The surface this binder covered was a patchwork of strands, loops and a stretch of helix, with aromatic and aliphatic side chains lying among polar and charged ones. It belonged to an Activator of Hsp90 ATPase homologue 1/2-like C-terminal domain-containing protein, and the sequence used may be just one domain. All structures and binding effects here were computed, not measured.

Target: MENTALRLEASKSFDVSVGELYKAWNTPEALKEWWQPSGSKLKSVELDVKEGGTFKYEFEGKDGETSVVITGEYQEVKENEKLAYSWNWNIPNSEVKEAEHELTVIFVAKGEGSEIKVTQENFENEESINPHQEGWDKALNDLHSYLSK

Starting 88-residue minibinder: SRRERLKRIKRMIKRVLGRKEPIGREEFNRLLAVLYVMMWGEPDAADELRRLLRERGGEDPREFFEEVFDLLERFEEKVEREEEEEEE

Predicted complex (target, then binder):
């Protein structure tokens, strides 16, 4: 068997400072405005942004019920530089869930602008990579639109 | 495109249905999670899958995936009609 780690990377550059970028990533009110994967509404955000802290995102489906819950725990928090945390994708009220992934987010100052790099690891199979890749590509585009206002 | 996303989902299901080995319950849940992530871009289909899972999720995994495949074929026809209407 090939011993290759399954992972994805997504990145995007911004015309705002790294501080503004980091704040938009970690402010519940901002997240509710910019993070709309597939047009889904992010209805609840709970964040405790510190090592050992936890987070919970709840998305609303078209039927008005919670469609996805994403949870995790922060493993590393370096303000304006880096976040590393576990990433658990679940269908609520069921045993349907992906294996736990790891997310690493790097923020870099680039002159007066900034850049973000998202890495997600520990995929069990290649089929799940593209859906998550498409989701991150859209999320970063949404974030860019939000910060360009 | 929506059609390309649905084709990728159907290819995944066909590969799962083509396996000779039985699908264990833990593996079933993980494969279904991947399918759901892929379908999340289609809210109507995702809602239907949640309903199907609630009603029939405890059944034999192969039979369940066959039902998902049928659901996707119906949904693919709907998407095709909607895209043709937008082009007109």
């Amino acid at each position: 068997m090939e011993n290759t780690a399954l992972r994805l990377e997504a990145s995007k550059s911004f015309d705002v400072s790294v501080g503004e970028l980091y704040k938009a990533w970690n402010t519940p009110e901002a997240l509710k405005e910019w993070w709309q994967p597939s047009g889904s509404k992010l209805k609840s955000v709970e964040l405790d942004v510190k090592e050992g802290g936890t987070f919970k995102y709840e998305f609303e489906g078209k039927d008005g019920e919670t469609s996805v819950v994403i949870t995790g725990e922060y493993q590393e928090v370096k303000e304006n530089e880096k976040l590393a945390y576990s990433w658990n994708w679940n269908i609520p009220n069921s045993e349907v869930k992906e294996a736990e992934h790891e997310l690493t987010v790097i923020f870099v100052a680039k002159g007066e602008g900034s850049e973000i790099k998202v890495t997600q690891e520990n995929f069990e199979n290649e089929e799940s990579i593209n859906p998550h890749q498409e989701g991150w590509d859209k999320a970063l585009n949404d974030l860019h639109s939000y910060l360009s206002k | 495109s929506r059609r390309e996303r649905l084709k990728r989902i159907k290819r995944m299901i066909k590969r799962v249905l083509g396996r000779k080995e039985p699908i264990g319950r833990e593996e079933f849940n993980r494969l279904l999670a991947v399918l759901y992530v892929m379908m999340w871009g289609e809210p109507d289909a995702a809602d239907e899958l949640r309903r199907l899972l609630r009603e029939r999720g405890g059944e034999d995994p192969r039979e369940f995936f066959e039902e998902v495949f049928d659901l996707l074929e119906r949904f693919e026809e709907k998407v095709e009609r909607e895209e043709e209407e937008e082009e007109e």

Each step applied script-chosen swaps to the current lead, meaning the best binder so far, and was compared with it.

Step 1 combined R30H, A33V and V37I on helix 2. R30 had formed a salt bridge with target E124, A33 had touched target K97 and E98, and V37 had sat against target W89, E98, P131 and H132. Predicted binding was weaker, so the starting design stayed. No reliable pose emerged, and no single swap could be blamed.

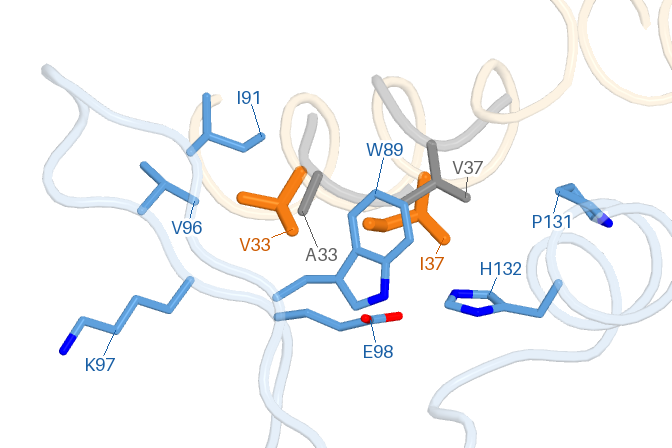
V37I and A33V near target W89, K97, E98 and H132, with old side chains gray, new ones orange and target residues blue. Dashes in these pictures mark polar contacts in a single prediction; the text counts only contacts that most of the models share.

Step 2 tried L32W on helix 2, where leucine had rested on target V96. Predicted affinity was essentially unchanged, and the swap was not kept. Tryptophan also reached only V96, suggesting that the extra bulk found little to do.

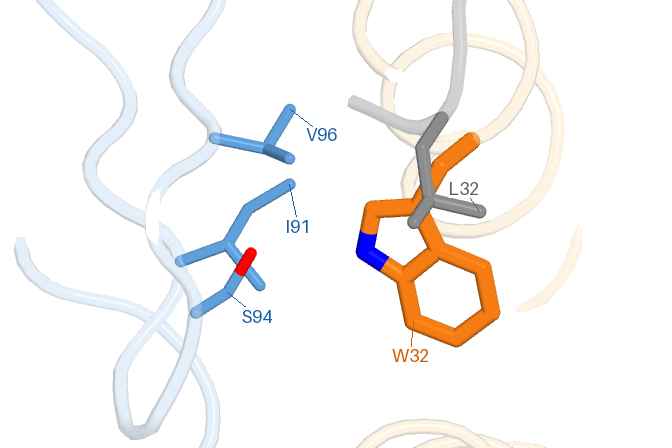
L32W beside target I91, S94 and V96.

Step 3 joined A33V to D47A and R50Q on helix 3. A33 had contacted target K97 and E98, and D47 had hydrogen-bonded to the backbone of target D63. R50 had paired with that aspartate's charge while touching target S67 and I91. The variant underperformed badly in silico and was dropped. It could not be placed confidently, so lost polar contacts around D63 were only a possible explanation.

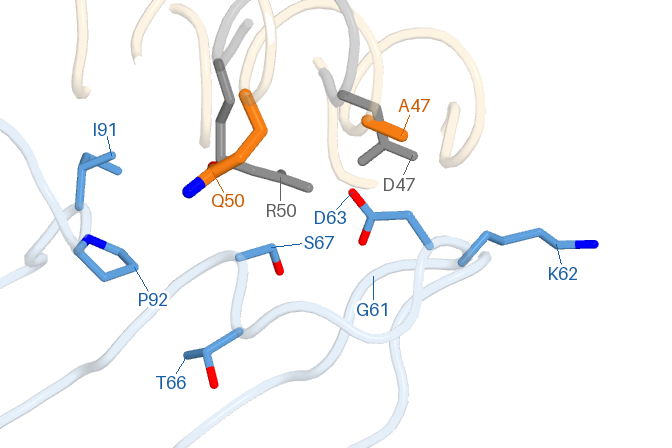
R50Q and D47A near target K62, D63, S67 and I91.

Step 4 was D47N alone. The binder's aspartate had bonded to the backbone of target D63 despite their like charges. Predicted binding held level, and D47 stayed. Asparagine still touched D63 but lost both the repulsion and the hydrogen bond, which may have cancelled out.

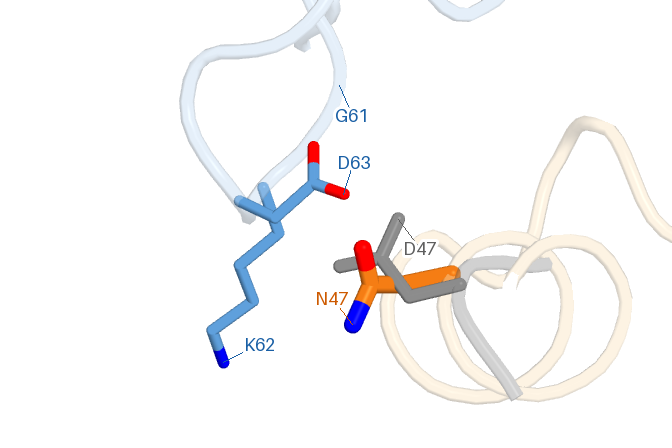
D47N next to target G61, K62 and D63.

Step 5 brought V34F, R50S and L53F. V34 on helix 2 had lain against target E127 and S128, R50 had bridged to target D63, and L53 on helix 3 had touched target V96. The set was predicted to impair binding and was discarded. F34 kept the same partners and F53 added target S94, but S50 had no steady contact, and binder Y36 lost its bond to target S67. Added bulk apparently did not repay those losses.

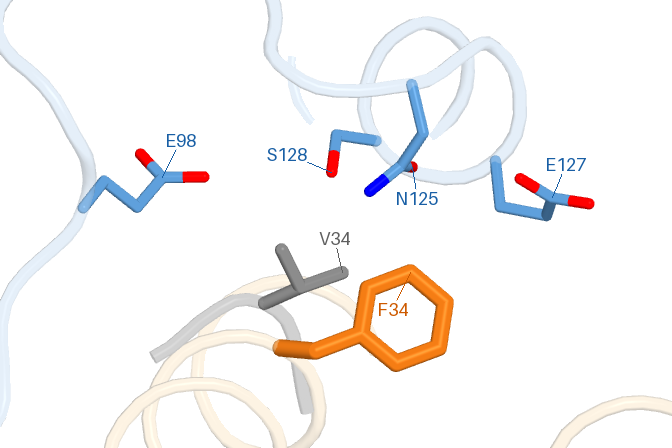
V34F near target N125, E127 and S128.

Step 6, V37G, removed the side chain nestled against target W89, E98, P131 and H132. Predicted affinity was far lower, and valine stayed. There was no trustworthy pose, but glycine would be expected to leave a gap and loosen the helix.

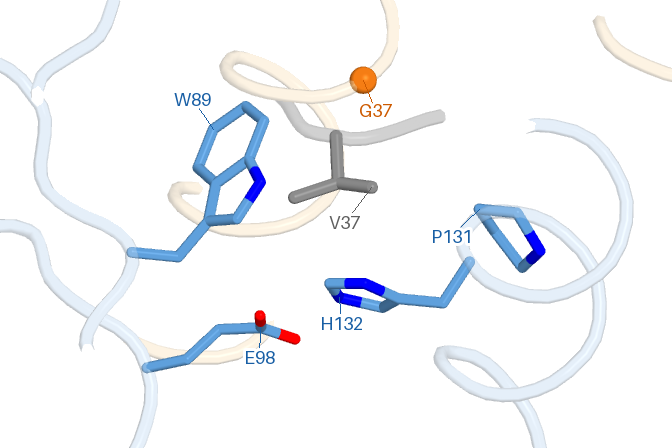
V37G laid onto the earlier pose, with target W89, E98, P131 and H132.

Step 7 put a charge among those same target residues with V37D. Predicted binding was weaker, and the swap was rejected. The binder's placement was again uncertain. A carboxylate probably fitted poorly beside the nonpolar rings of target W89 and P131 and the acidic E98.

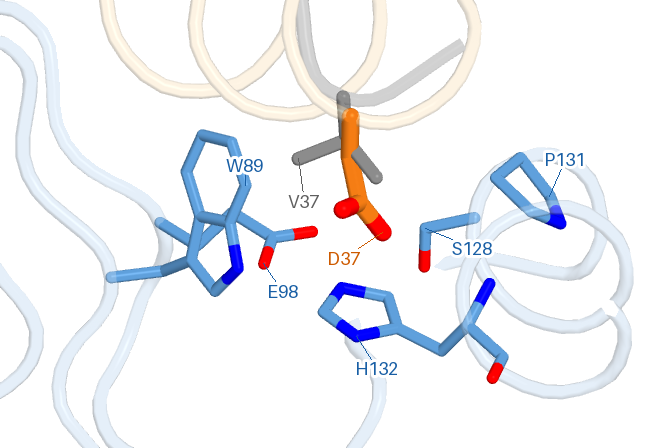
V37D laid onto the earlier pose, among target W89, E98, P131 and H132.

Step 8 tested V34T, replacing the valine that touched target E127 and S128. It was predicted to stabilize the complex and became the current lead. Threonine kept both contacts and hydrogen-bonded to target N125, while binder L53 picked up target I91. A hydroxyl on a valine-shaped side chain likely suited this polar patch.

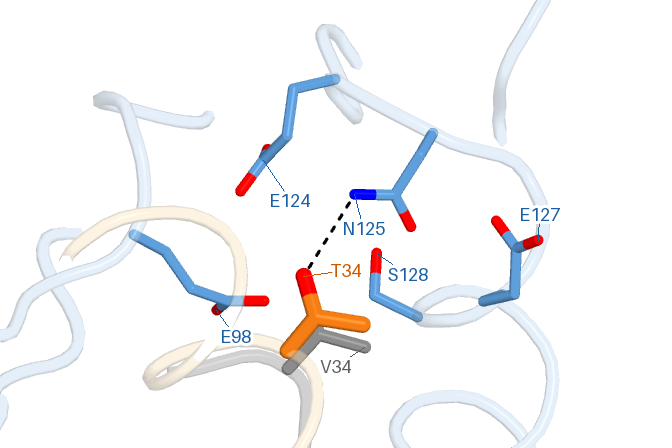
V34T beside target N125, E127 and S128.

Step 9 combined Y36W, D47G and L53I. Y36 on helix 2 had bonded to the backbone of target S67 and touched W89 and I91. D47 had bonded to target D63, and L53 had met target I91 and V96. Predicted affinity fell, so none was kept. W36 still made packing contacts but lacked the hydrogen bond, G47 had no lasting contact, and I53 retained only V96. Any of these losses could have contributed.

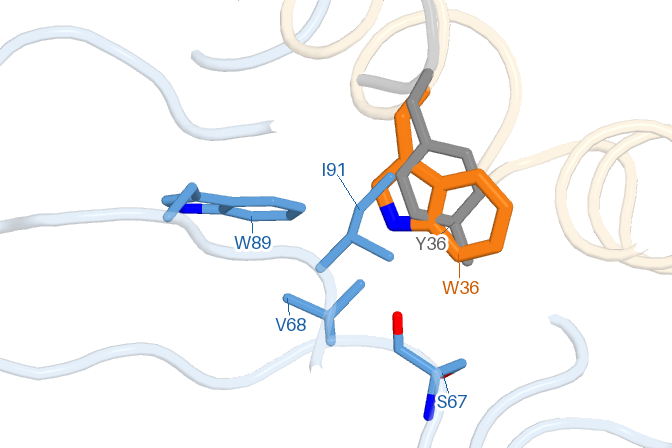
Y36W among target S67, V68, W89 and I91.

Step 10 was W40F on helix 2. Tryptophan had covered target P37, S40, F59, V68 and W89, with a hydrogen bond to S40. The variant performed about equally in silico, and the current lead stood. Phenylalanine met target P37, S38, V68 and W89, which suggested that the indole's hydrogen bond was dispensable.

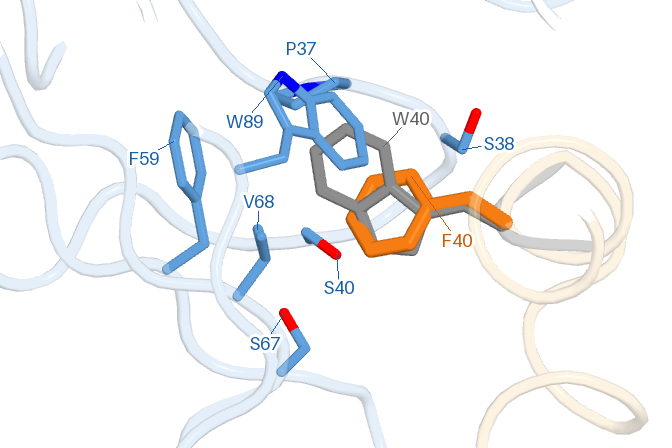
W40F with target P37, S40, F59, V68 and W89.

Step 11 reversed a charge with R30E, where arginine had been leaning on target E124. Predicted binding was stronger, and E30 joined T34 in the current lead. Glutamate hydrogen-bonded to target H101, N125 and S128 and to the backbone of E124 and N125, and it lay against F123. Binder R19 also gained bonds to target N125 and E127. Despite its acidic residues, this region apparently offered hydrogen-bond donors well arranged for a carboxylate.

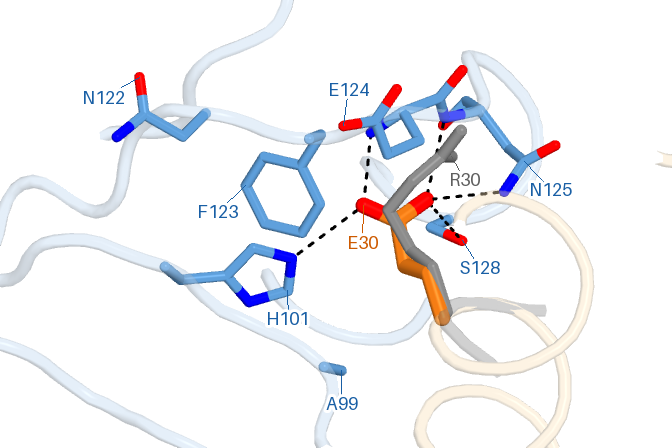
R30E with the old binder laid onto the new pose, near target H101, E124, N125 and S128.

Step 12 tried E27L on helix 2, where glutamate had touched target N125 and made a backbone hydrogen bond to it. The swap was predicted to destabilize the complex and was left behind. Leucine still touched N125, but that bond vanished, as did binder E30's bond to N125 and binder R19's salt bridge with target E127. The surrounding polar network seemed easily disturbed.

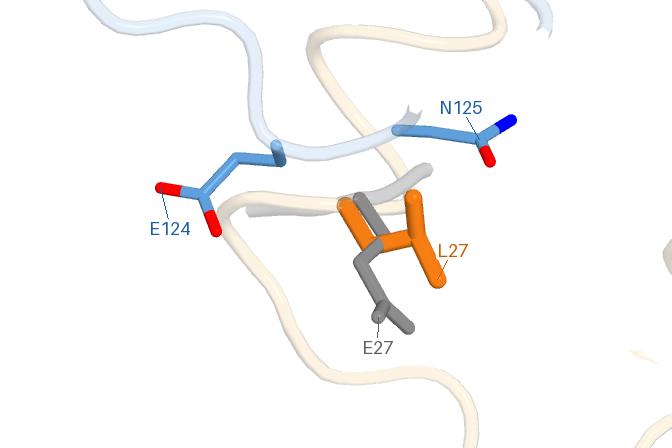
E27L beside target E124 and N125.

Step 13 grouped V16F, P43Y and R50Q. V16 on helix 1 had lacked a steady partner, P43 on helix 3 had grazed target G39 and K62, and R50 had bridged to target D63. The trio underperformed in silico and was dropped. Y43 bonded to the backbone of G39, but F16 and Q50 only brushed the target. The missing salt bridge was a plausible cause, though it was not isolated.

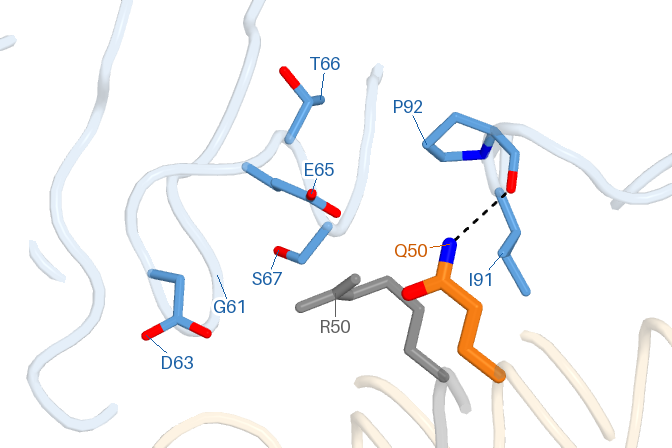
R50Q near target D63, T66, S67, I91 and P92.

Step 14 made M12F, L31I and V37F. M12 on helix 1 had contacted target E127, L31 on helix 2 target N125, and V37 target W89 and H132. Predicted binding was much weaker, and the current lead remained. F12 added target P131, I31 made only glancing contact, and F37 traded H132 for target P131 and G135. Binder R19 and E27 lost their bonds to N125, so perhaps the larger ring at 37 nudged the helix out of place.

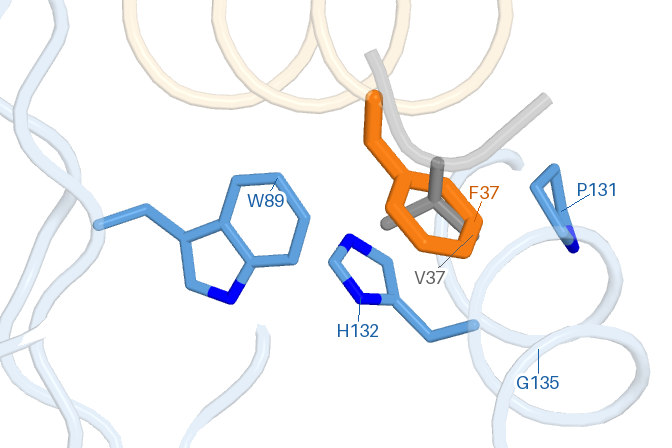
V37F against target W89, P131, H132 and G135.

Step 15 introduced L31F, Y36L and D47S. L31 had touched target N125, Y36 had by now settled on target V68 and I91, and D47 had bonded to the backbone of target K62. Predicted affinity barely moved, and nothing was carried forward. Each new residue kept its packing partners, although S47 lacked both the hydrogen bond and the repulsion with target D63. These positions appeared fairly tolerant, unless opposing effects cancelled.

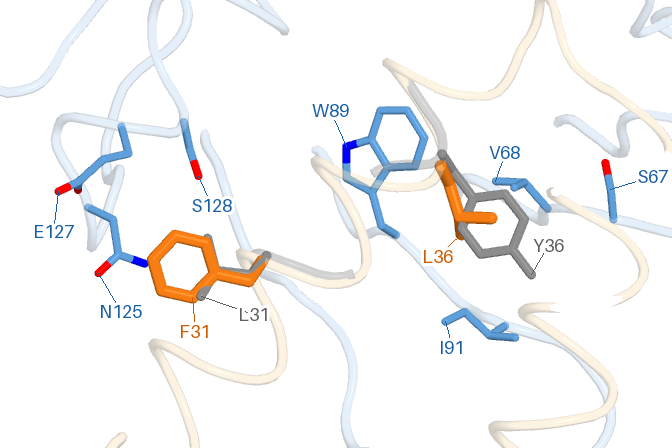
Y36L and L31F with target V68, I91 and N125.

Step 16 was R8Y on helix 1, replacing an arginine salt-bridged to target E134. It was predicted to impair binding severely, so R8 stayed. Tyrosine lay against target E127 instead, and binder E27 lost its packing against target N125. The charge pair had probably helped position helix 1.

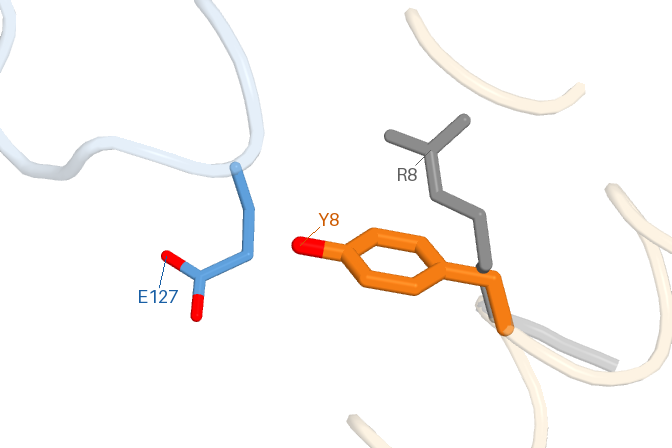
R8Y near target E127, with the old binder laid onto the new pose.

Step 17 combined F28L, E30Q and R50L. F28 on helix 2 had skimmed target V96, E30 had bonded to target H101, E124, N125 and S128, and R50 had paired with target D63. Predicted affinity dropped sharply, and the set was rejected. The binder shifted, leaving L28 without a steady partner, Q30 just grazing target K97 and E124, and L50 on target I91. An amide may have been a poor substitute for the carboxylate, but the other swaps clouded that reading.

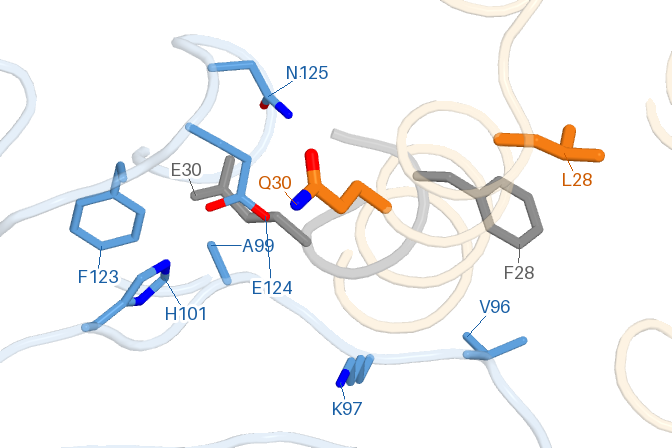
E30Q and F28L near target V96, K97, H101, E124 and N125.

Step 18 made M12F, W40L and P43Y. M12 had touched target E127, W40 had covered target P37, F59 and W89, and P43 had scarcely reached target G39 and K62. This variant outperformed the current lead in silico and replaced it. F12 spanned target E127 and P131, L40 fitted against target P37, S40, F59 and V68, and Y43 lay along target E60, G61 and K62. Binder R5 and V37 also gained contact with target S38. Broader packing likely helped, but no swap could take sole credit, and both M12F and P43Y had appeared in losing sets.

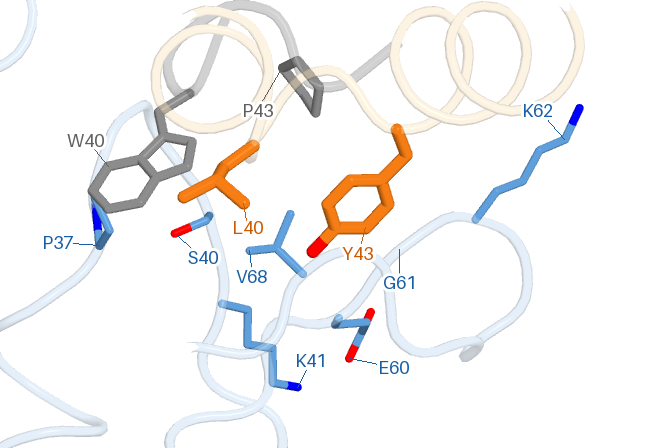
W40L and P43Y with target P37, S40, E60, G61, K62 and V68.

That design was the overall best. It carried M12F, R30E, V34T, W40L and P43Y, its interface was modelled confidently, and its predicted binding was far stronger than the starting design's.

Final sequence: SRRERLKRIKRFIKRVLGRKEPIGREEFNELLATLYVMMLGEYDAADELRRLLRERGGEDPREFFEEVFDLLERFEEKVEREEEEEEE

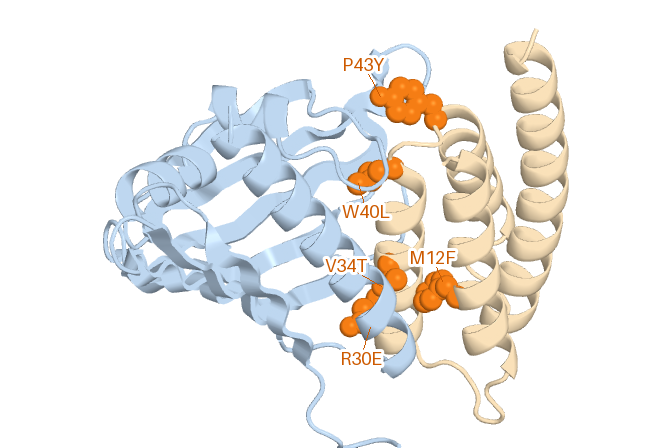
The whole final complex, with the target pale blue, the binder pale orange and side chains that differ from the start as orange spheres.

The predictions favored a binder whose helix 2 matched the target's chemistry patch by patch. The polar region around target H101, N125 and S128 preferred glutamate at binder position 30 and a small hydroxyl-bearing threonine at 34, which ended up bonded to target S128 and H132. Binder R19 and E27 supported that network. Target W89 and H132 were best served by a compact valine at 37. Hydrophobic side chains suited binder positions 32, 36 and 40, with some freedom in size, and aromatics at 12 and 43 were favored together with leucine at 40.

The predictions argued against glycine or aspartate at binder position 37, leucine at 27 and tyrosine in place of R8, although R8's salt bridge was not among the final contacts. They also leaned against enlarging V37 or replacing R50, with less certainty because those swaps always came with others.